# Minibinder mutants against an Lrp/AsnC family regulator

The target is an Lrp/AsnC family transcriptional regulator from uncultured Tateyamaria sp.

Target sequence: MLDDVDRRILRHWQSDPSLAPTELAERARVSAGQLARRQAKMRAAGLVHGVQAMIDWAALGYAVEVSLRVTLDKTQGSAFDEFIDAARDVPEVIEIQTFLGRVDVRLSVIARDMAHYQHLYRSRILTLPHISDIEALMHVARIKSDEALPL

Starting binder: SLKEYLEDWAEDSVQGIREDFPDRKMSVNINIVITEEPDGGADVEILERIKFYKPDDPEFKEPFEPSINIKVIN

Here is the predicted structure of the unmutated complex.
Amino acid sequence: MLDDVDRRILRHWQSDPSLAPTELAERARVSAGQLARRQAKMRAAGLVHGVQAMIDWAALGYAVEVSLRVTLDKTQGSAFDEFIDAARDVPEVIEIQTFLGRVDVRLSVIARDMAHYQHLYRSRILTLPHISDIEALMHVARIKSDEALPL
Amino acid sequence: SLKEYLEDWAEDSVQGIREDFPDRKMSVNINIVITEEPDGGADVEILERIKFYKPDDPEFKEPFEPSINIKVIN
Repeated sequence: MLDDVDRRILRHWQSDPSLAPTELAERARVSAGQLARRQAKMRAAGLVHGVQAMIDWAALGYAVEVSLRVTLDKTQGSAFDEFIDAARDVPEVIEIQTFLGRVDVRLSVIARDMAHYQHLYRSRILTLPHISDIEALMHVARIKSDEALPL
Repeated sequence: SLKEYLEDWAEDSVQGIREDFPDRKMSVNINIVITEEPDGGADVEILERIKFYKPDDPEFKEPFEPSINIKVIN
């Protein structure tokens, strides 16, 4: 159970995850040792899953980003957990969101190009367990006449 | 042309899905919108929808029946 000190740490940490440990400790009004101990306890209890960097995938050569909206066949009670666990093993899946309603999960997927996406989609995405419906939205914001695509 | 490239891309997608999942009952719908820019570039939006049917689903009327639609906006 979180106490008031833990909640203060989380408020500052959530608002700026890039704070150095000493800066976070100062803002949360705790010692660096107390901060480290409380963060470790929160991670061990499963209350904090980690920190994630914001990456410019296009600058690293991933020209394609696709939003996938997935509806699962939940006949088996384990379907949701099995899908999520499998999706986490796909390196090109960079974000997973869960919902209540017709859409169960949204995935963000990156690929180097349209051909890579097509292969990835068939081999790693459509093979994920328990898919009932899937809708993929790909936006390619600008295709120059002199790019690798046919002119 | 860009349109011809995207037609081929979409047909390859459908063919690949059919080859990889030959026994799955499904519908595949691909809709592509190409918005051409005055400077010779283009914006491309692709929406691909796949529904998987259970083996005895009464709503599945045909074996694998894809549709591909491409619209060009100038």

All structures and binding outcomes here are computed predictions, not measurements.

## 1. W9->Q + V44->M + F52->N

Introduced into the binder, these changes severely compromise predicted affinity. In the starting design, helix residue W9 lies against target M114, Q118 and M138, while strand residues V44 and F52 cover target I143 and the L126/I131 patch, respectively. The mutant cannot be placed reliably on the target, so losing two aromatic anchors is only a plausible cause.

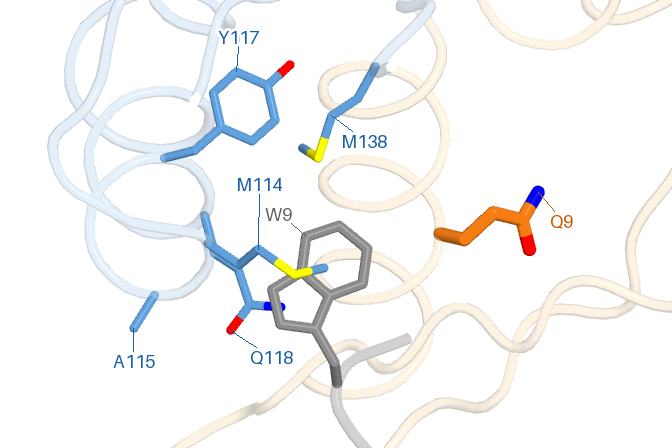
W9->Q overlaid on the starting pose near M114, Q118 and M138, with the old side chain gray, the new orange and target residues blue. Throughout, dashed lines are the polar contacts of just the one model drawn; the text counts only contacts that most of the models share.

## 2. I17->L + I46->Y + I50->A

The binder's modelled hold on the target is looser. Helix position 17 loses target L126. Strand positions 46 and 50 keep their backbone hydrogen bonds, but Y46 no longer rests on target M138, and the small A50 reaches neither Y121 nor L126. Strand pairing alone seems insufficient.

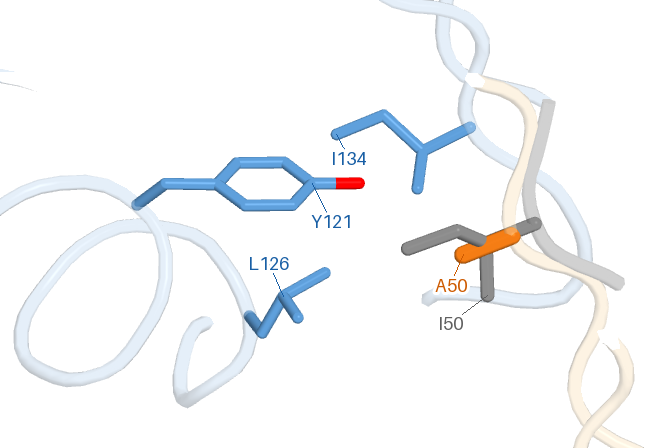
I50->A beside target Y121, L126 and I134.

## 3. D20->E + E45->L

The binder is predicted to bind as before. The longer E20 gives up the helix's salt bridge to target R122, while strand residue L45 keeps target L137 and adds H139. The effects may cancel, or both may be small.

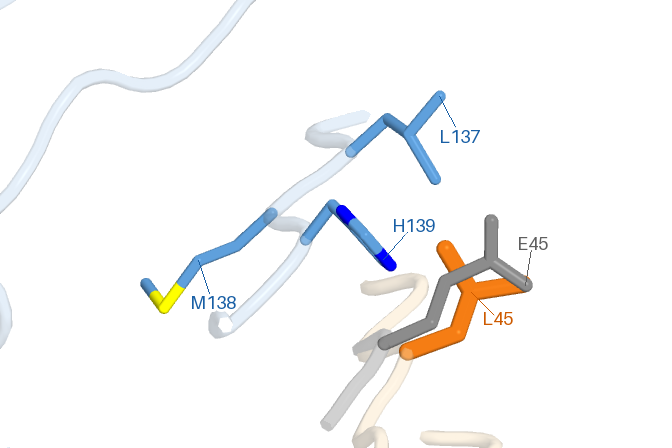
E45->L beside target L137, M138 and H139.

## 4. D20->Q + G41->I

With these changes, computed affinity is conserved. Neutral Q20 touches target R122 without a salt bridge, and I41 adds a side chain against target R142. That salt bridge again looks dispensable. The starting design remains the current lead.

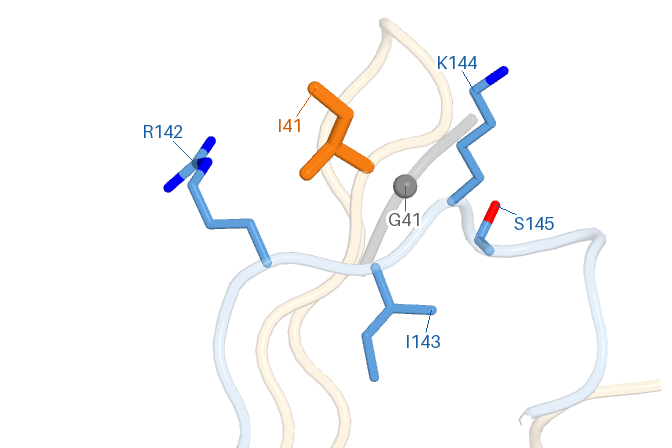
G41->I near target R142 and I143.

## 5. W9->Q + F52->I

The predicted hold is much looser. Q9 keeps none of the tryptophan's contacts, including its hydrogen bond to the target's M114 backbone. I52 retains target I131 and backbone pairing with S132, but misses L126. Both hydrophobic patches are left less covered.

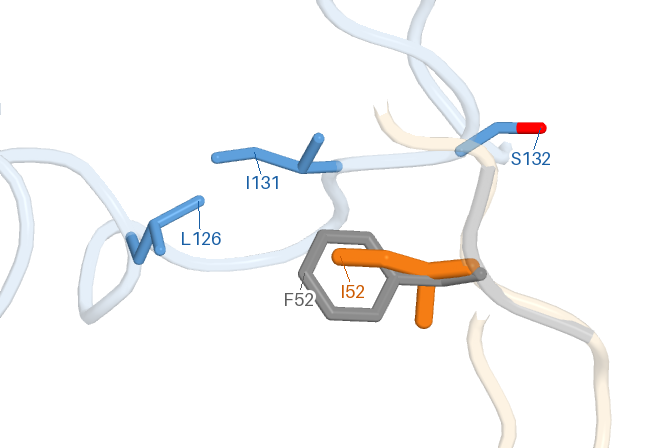
F52->I beside target L126, I131 and S132.

## 6. W9->Q + D12->Q

The binder is expected to bind less readily. Q9 leaves the tryptophan's site for target L151, and position 12 loses its faint contact with target Q118. New hydrogen bonds from binder S13 and E48 do not compensate. Since D12 contributed little contact, the missing indole ring is the likelier cause.

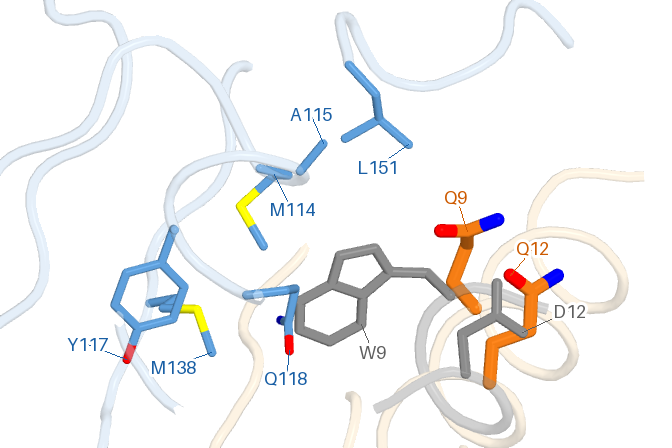
W9->Q + D12->Q near target M114, Q118, M138 and L151.

## 7. L6->Y + V44->Y + L47->M

These changes preserve predicted affinity. Helix residue Y6 only grazes target M114, which L6 pressed against. Y44 shifts its side-chain contact from target I143 to V140, and M47 meets target E135 and L137 as leucine did. These positions appear to tolerate other bulky groups.

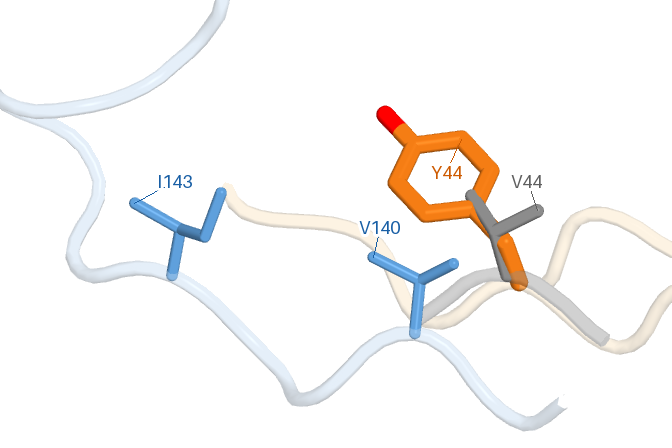
V44->Y beside target V140 and I143.

## 8. F21->Y + D43->Y + F52->R

The computed hold loosens. Loop residue Y21 adds hydrogen bonds to the target backbone, and Y43 settles along target H139 to A141. However, R52 trades hydrophobic contact with target L126 and I131 for a hydrogen bond to the L126 backbone, and the binder's strand loses target L137. A charge may suit the nonpolar patch poorly, though its effect is not isolated.

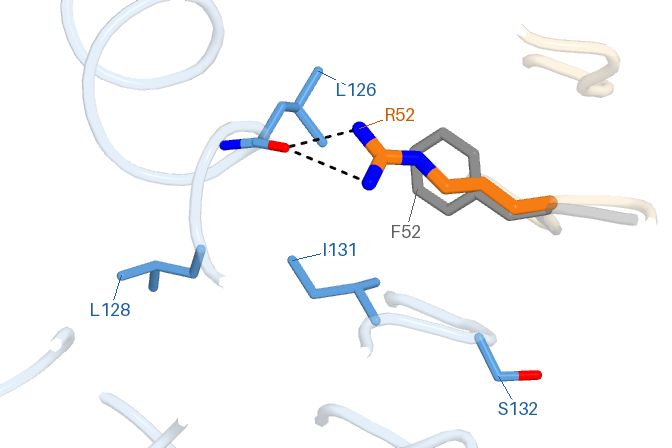
F52->R near target L126, I131 and S132.

## 9. S13->P + D43->E

The binder is predicted to bind less readily. P13 still touches target Q118 and E43 now meets target A141, but binder W9 loses its hydrogen bonds to M114 and Q118. Proline lacks the backbone NH a helix needs, so it may disturb the turn carrying W9.

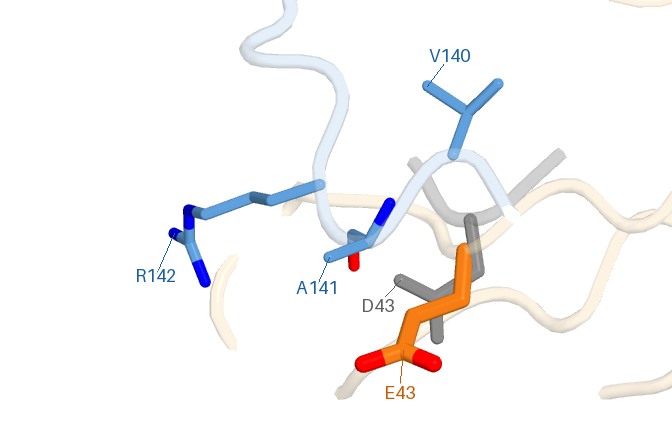
D43->E beside target V140, A141 and R142.

## 10. T35->V + I50->T

Introduced together, these changes improve predicted affinity. T50 keeps the isoleucine's contact with target L126 and backbone pairing with I134, and now hydrogen-bonds to Y121, which binder I17 also reaches. Threonine offers both a methyl and a hydroxyl, which may suit this mixed surface. V35 lies off the interface but could help the fold. This mutant becomes the current lead.

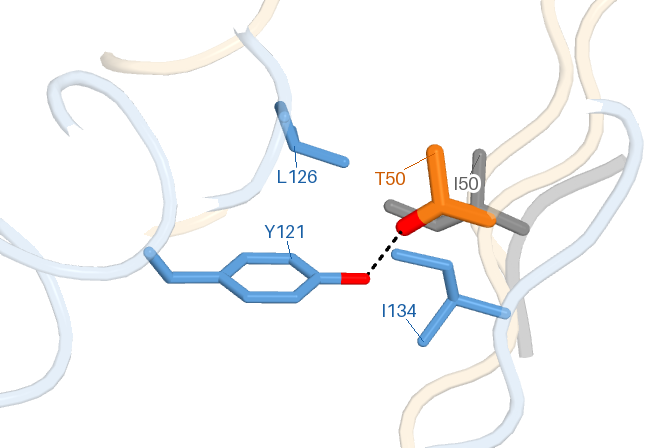
I50->T beside target Y121, L126 and I134.

## 11. D39->Q + A42->Q

The modelled hold is neither tighter nor looser. In the current lead, loop residue D39 only brushes target K144, and Q39 has no lasting contact. Position 42 moves its backbone hydrogen bond from target R142 to I143, suggesting that this end of the strand is adaptable.

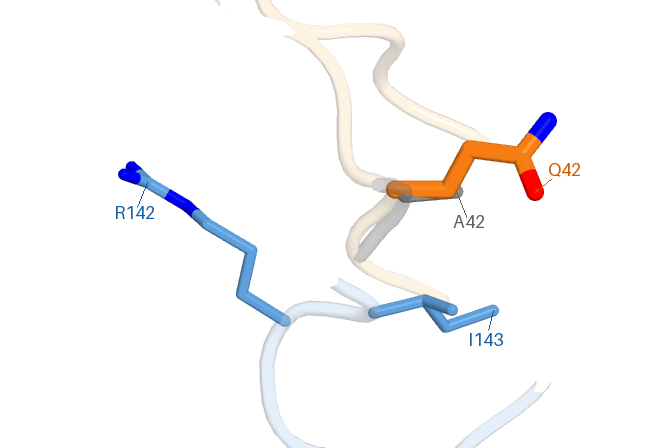
A42->Q beside target R142 and I143.

## 12. L6->H + R49->Q

The binder is expected to bind about as readily. Position 6 hardly reaches target M114 with either side chain. Q49 drops the strand's salt bridge to target D133 and most contact with E135, so this charge pairing seems to contribute little.

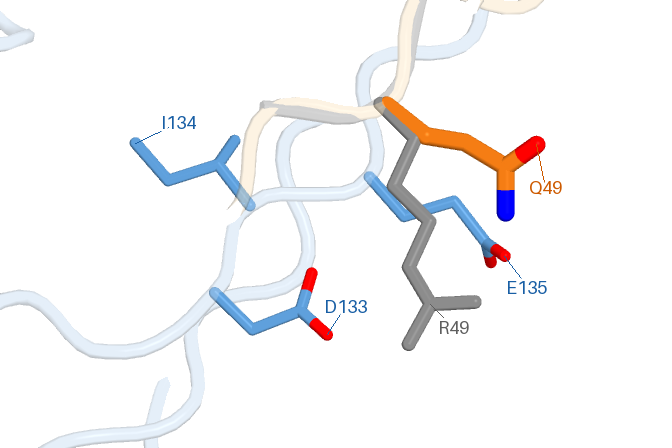
R49->Q beside target D133, I134 and E135.

## 13. F21->L + A42->K + R49->M

Computed affinity is conserved with these changes. L21 keeps target L126 but releases R122 and T127, while K42 pairs through its backbone with target I143. M49 retains target E135 without the D133 salt bridge, and binder K51 now touches D133, perhaps compensating.

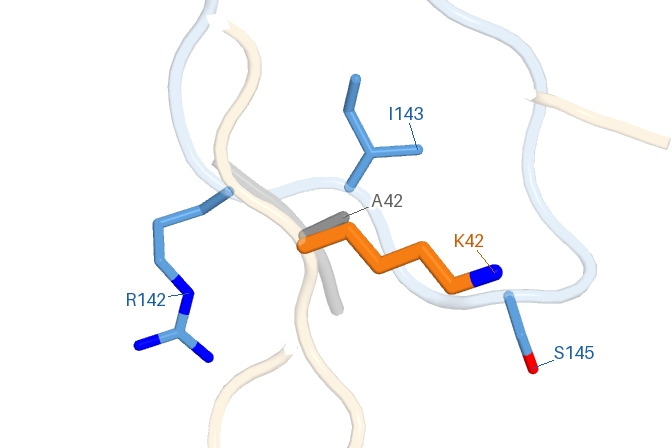
A42->K near target R142, I143 and S145.

## 14. F21->G + F52->L

The predicted hold is essentially unchanged. Both positions lose target L126, although L52 keeps I131 and the S132 backbone bond. Binder P22 moves onto L126 and may fill the gap. In this background, neither aromatic ring is required.

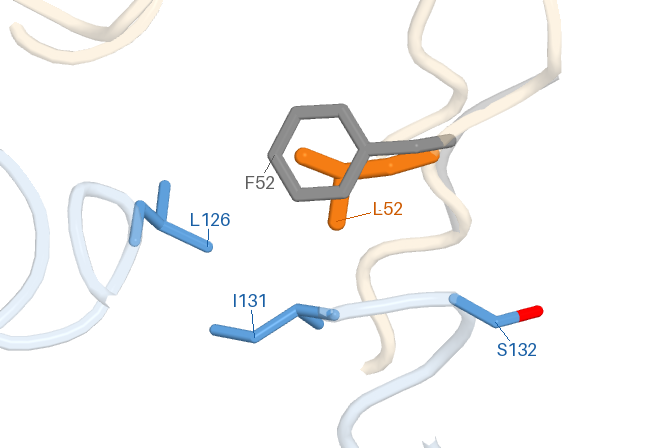
F52->L beside target L126, I131 and S132.

## 15. F21->S + V44->T + T50->F

The binder is predicted to bind far less readily. S21 leaves the interface, and T44 keeps its backbone bond to target V140. F50 lies against target Y121 and I134, losing the Y121 hydrogen bond and L126 contact, while binder E48 loses Y121. Since glycine was tolerated at 21, the bulky F50 is a reasonable suspect, though nothing isolates it.

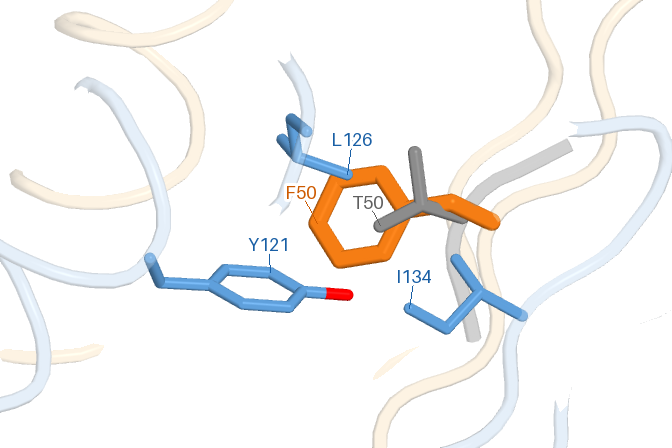
T50->F beside target Y121, L126 and I134.

## 16. Y5->E + S13->Q + F60->L

These changes raise predicted affinity. Helix residues E5 and Q13 touch target L151 and Q118, as their predecessors did, and loop position 60 stays off the interface. Binder K51 gains target D133, but the contacts do not clearly explain the improvement. All three changes carry forward into the current lead.

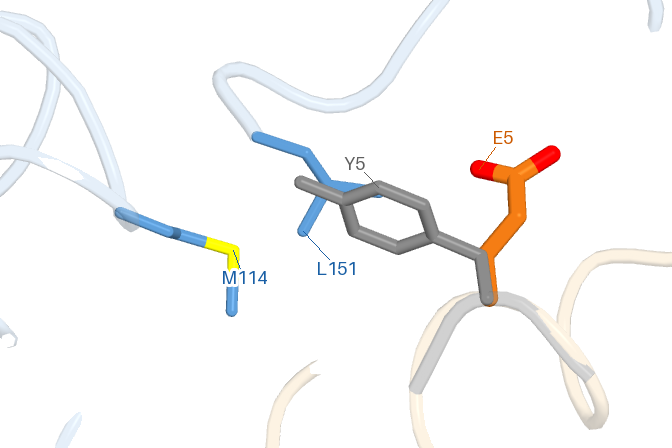
Y5->E near target M114 and L151.

## 17. E5->G + E48->R

The computed hold is much looser. G5 loses target L151, and glycine may destabilize the helix. Strand residue R48 keeps target Y121 and A136 and adds a hydrogen bond to Q118, while binder W9 loses its bonds to Q118 and M114. Arginine may compete with the helix for Q118, and new contacts around target R142 and I143 do not make up for it.

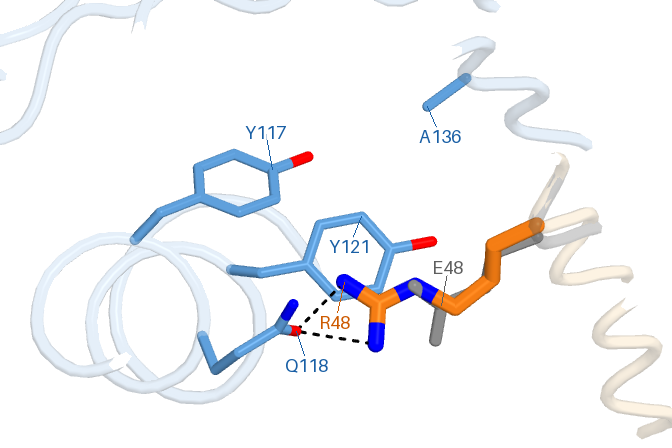
E48->R near target Q118, Y121 and A136.

## 18. L47->W + E48->K + T50->S

The binder is expected to bind far less readily. W47 swaps target L137 for E135, and S50 keeps the Y121 hydrogen bond but, lacking a methyl, loses L126. Like arginine, K48 bonds to target Q118 while binder W9 loses its hydrogen bonds. The repetition implicates a long cation at 48, though neither mutant tests it alone.

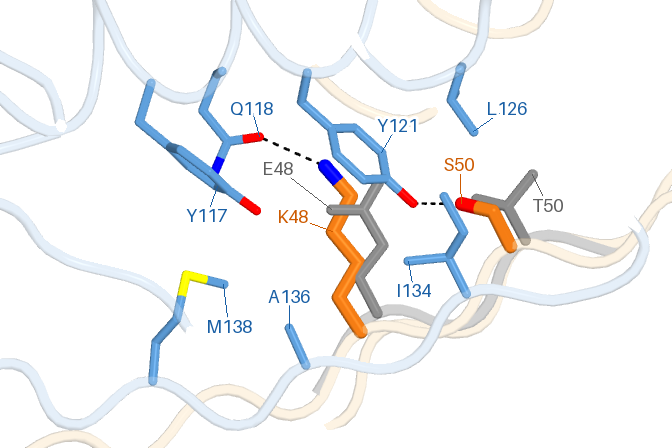
T50->S + E48->K near target Q118, Y121, L126 and A136.

## What the target wants

The best design is mutant 16, carrying Y5->E + S13->Q + T35->V + I50->T + F60->L. Its interface is confidently modelled, and its predicted binding is far better than the starting design's.

Final binder: SLKEELEDWAEDQVQGIREDFPDRKMSVNINIVIVEEPDGGADVEILERTKFYKPDDPELKEPFEPSINIKVIN

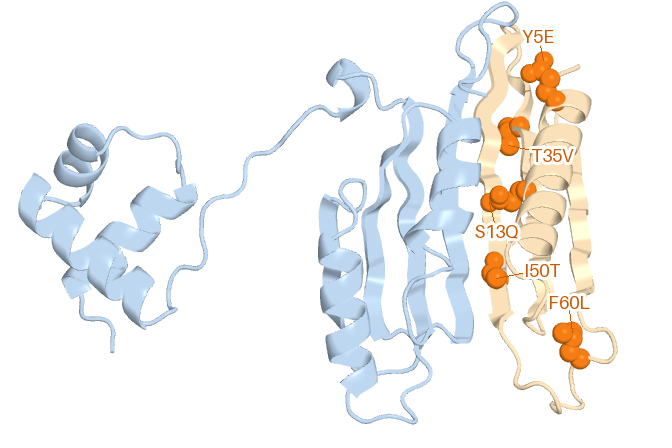
The final complex, with the target pale blue, the binder pale orange and changed side chains as orange spheres.

The predictions favor a binder strand, residues 42 to 52, paired by backbone hydrogen bonds along target S132 to R142, beside a helix that sets W9 against target M114 and Q118. They favor hydrophobic side chains at binder 17, 46 and 52, covering target L126, M138 and I131. Threonine at 50, small and partly polar, appears to suit target Y121 and L126, with glutamate kept at 48. E5 and Q13 accompany a predicted gain, without individual credit.

Binder positions 6, 42 and 44 accept varied side chains, and the salt bridges from 20 and 49 appear optional. The changes to avoid, each seen only in combination, are glutamine at 9, proline or glycine within the helix, arginine or lysine at 48, alanine, serine or phenylalanine at 50, and polar, charged or beta-branched residues at 52.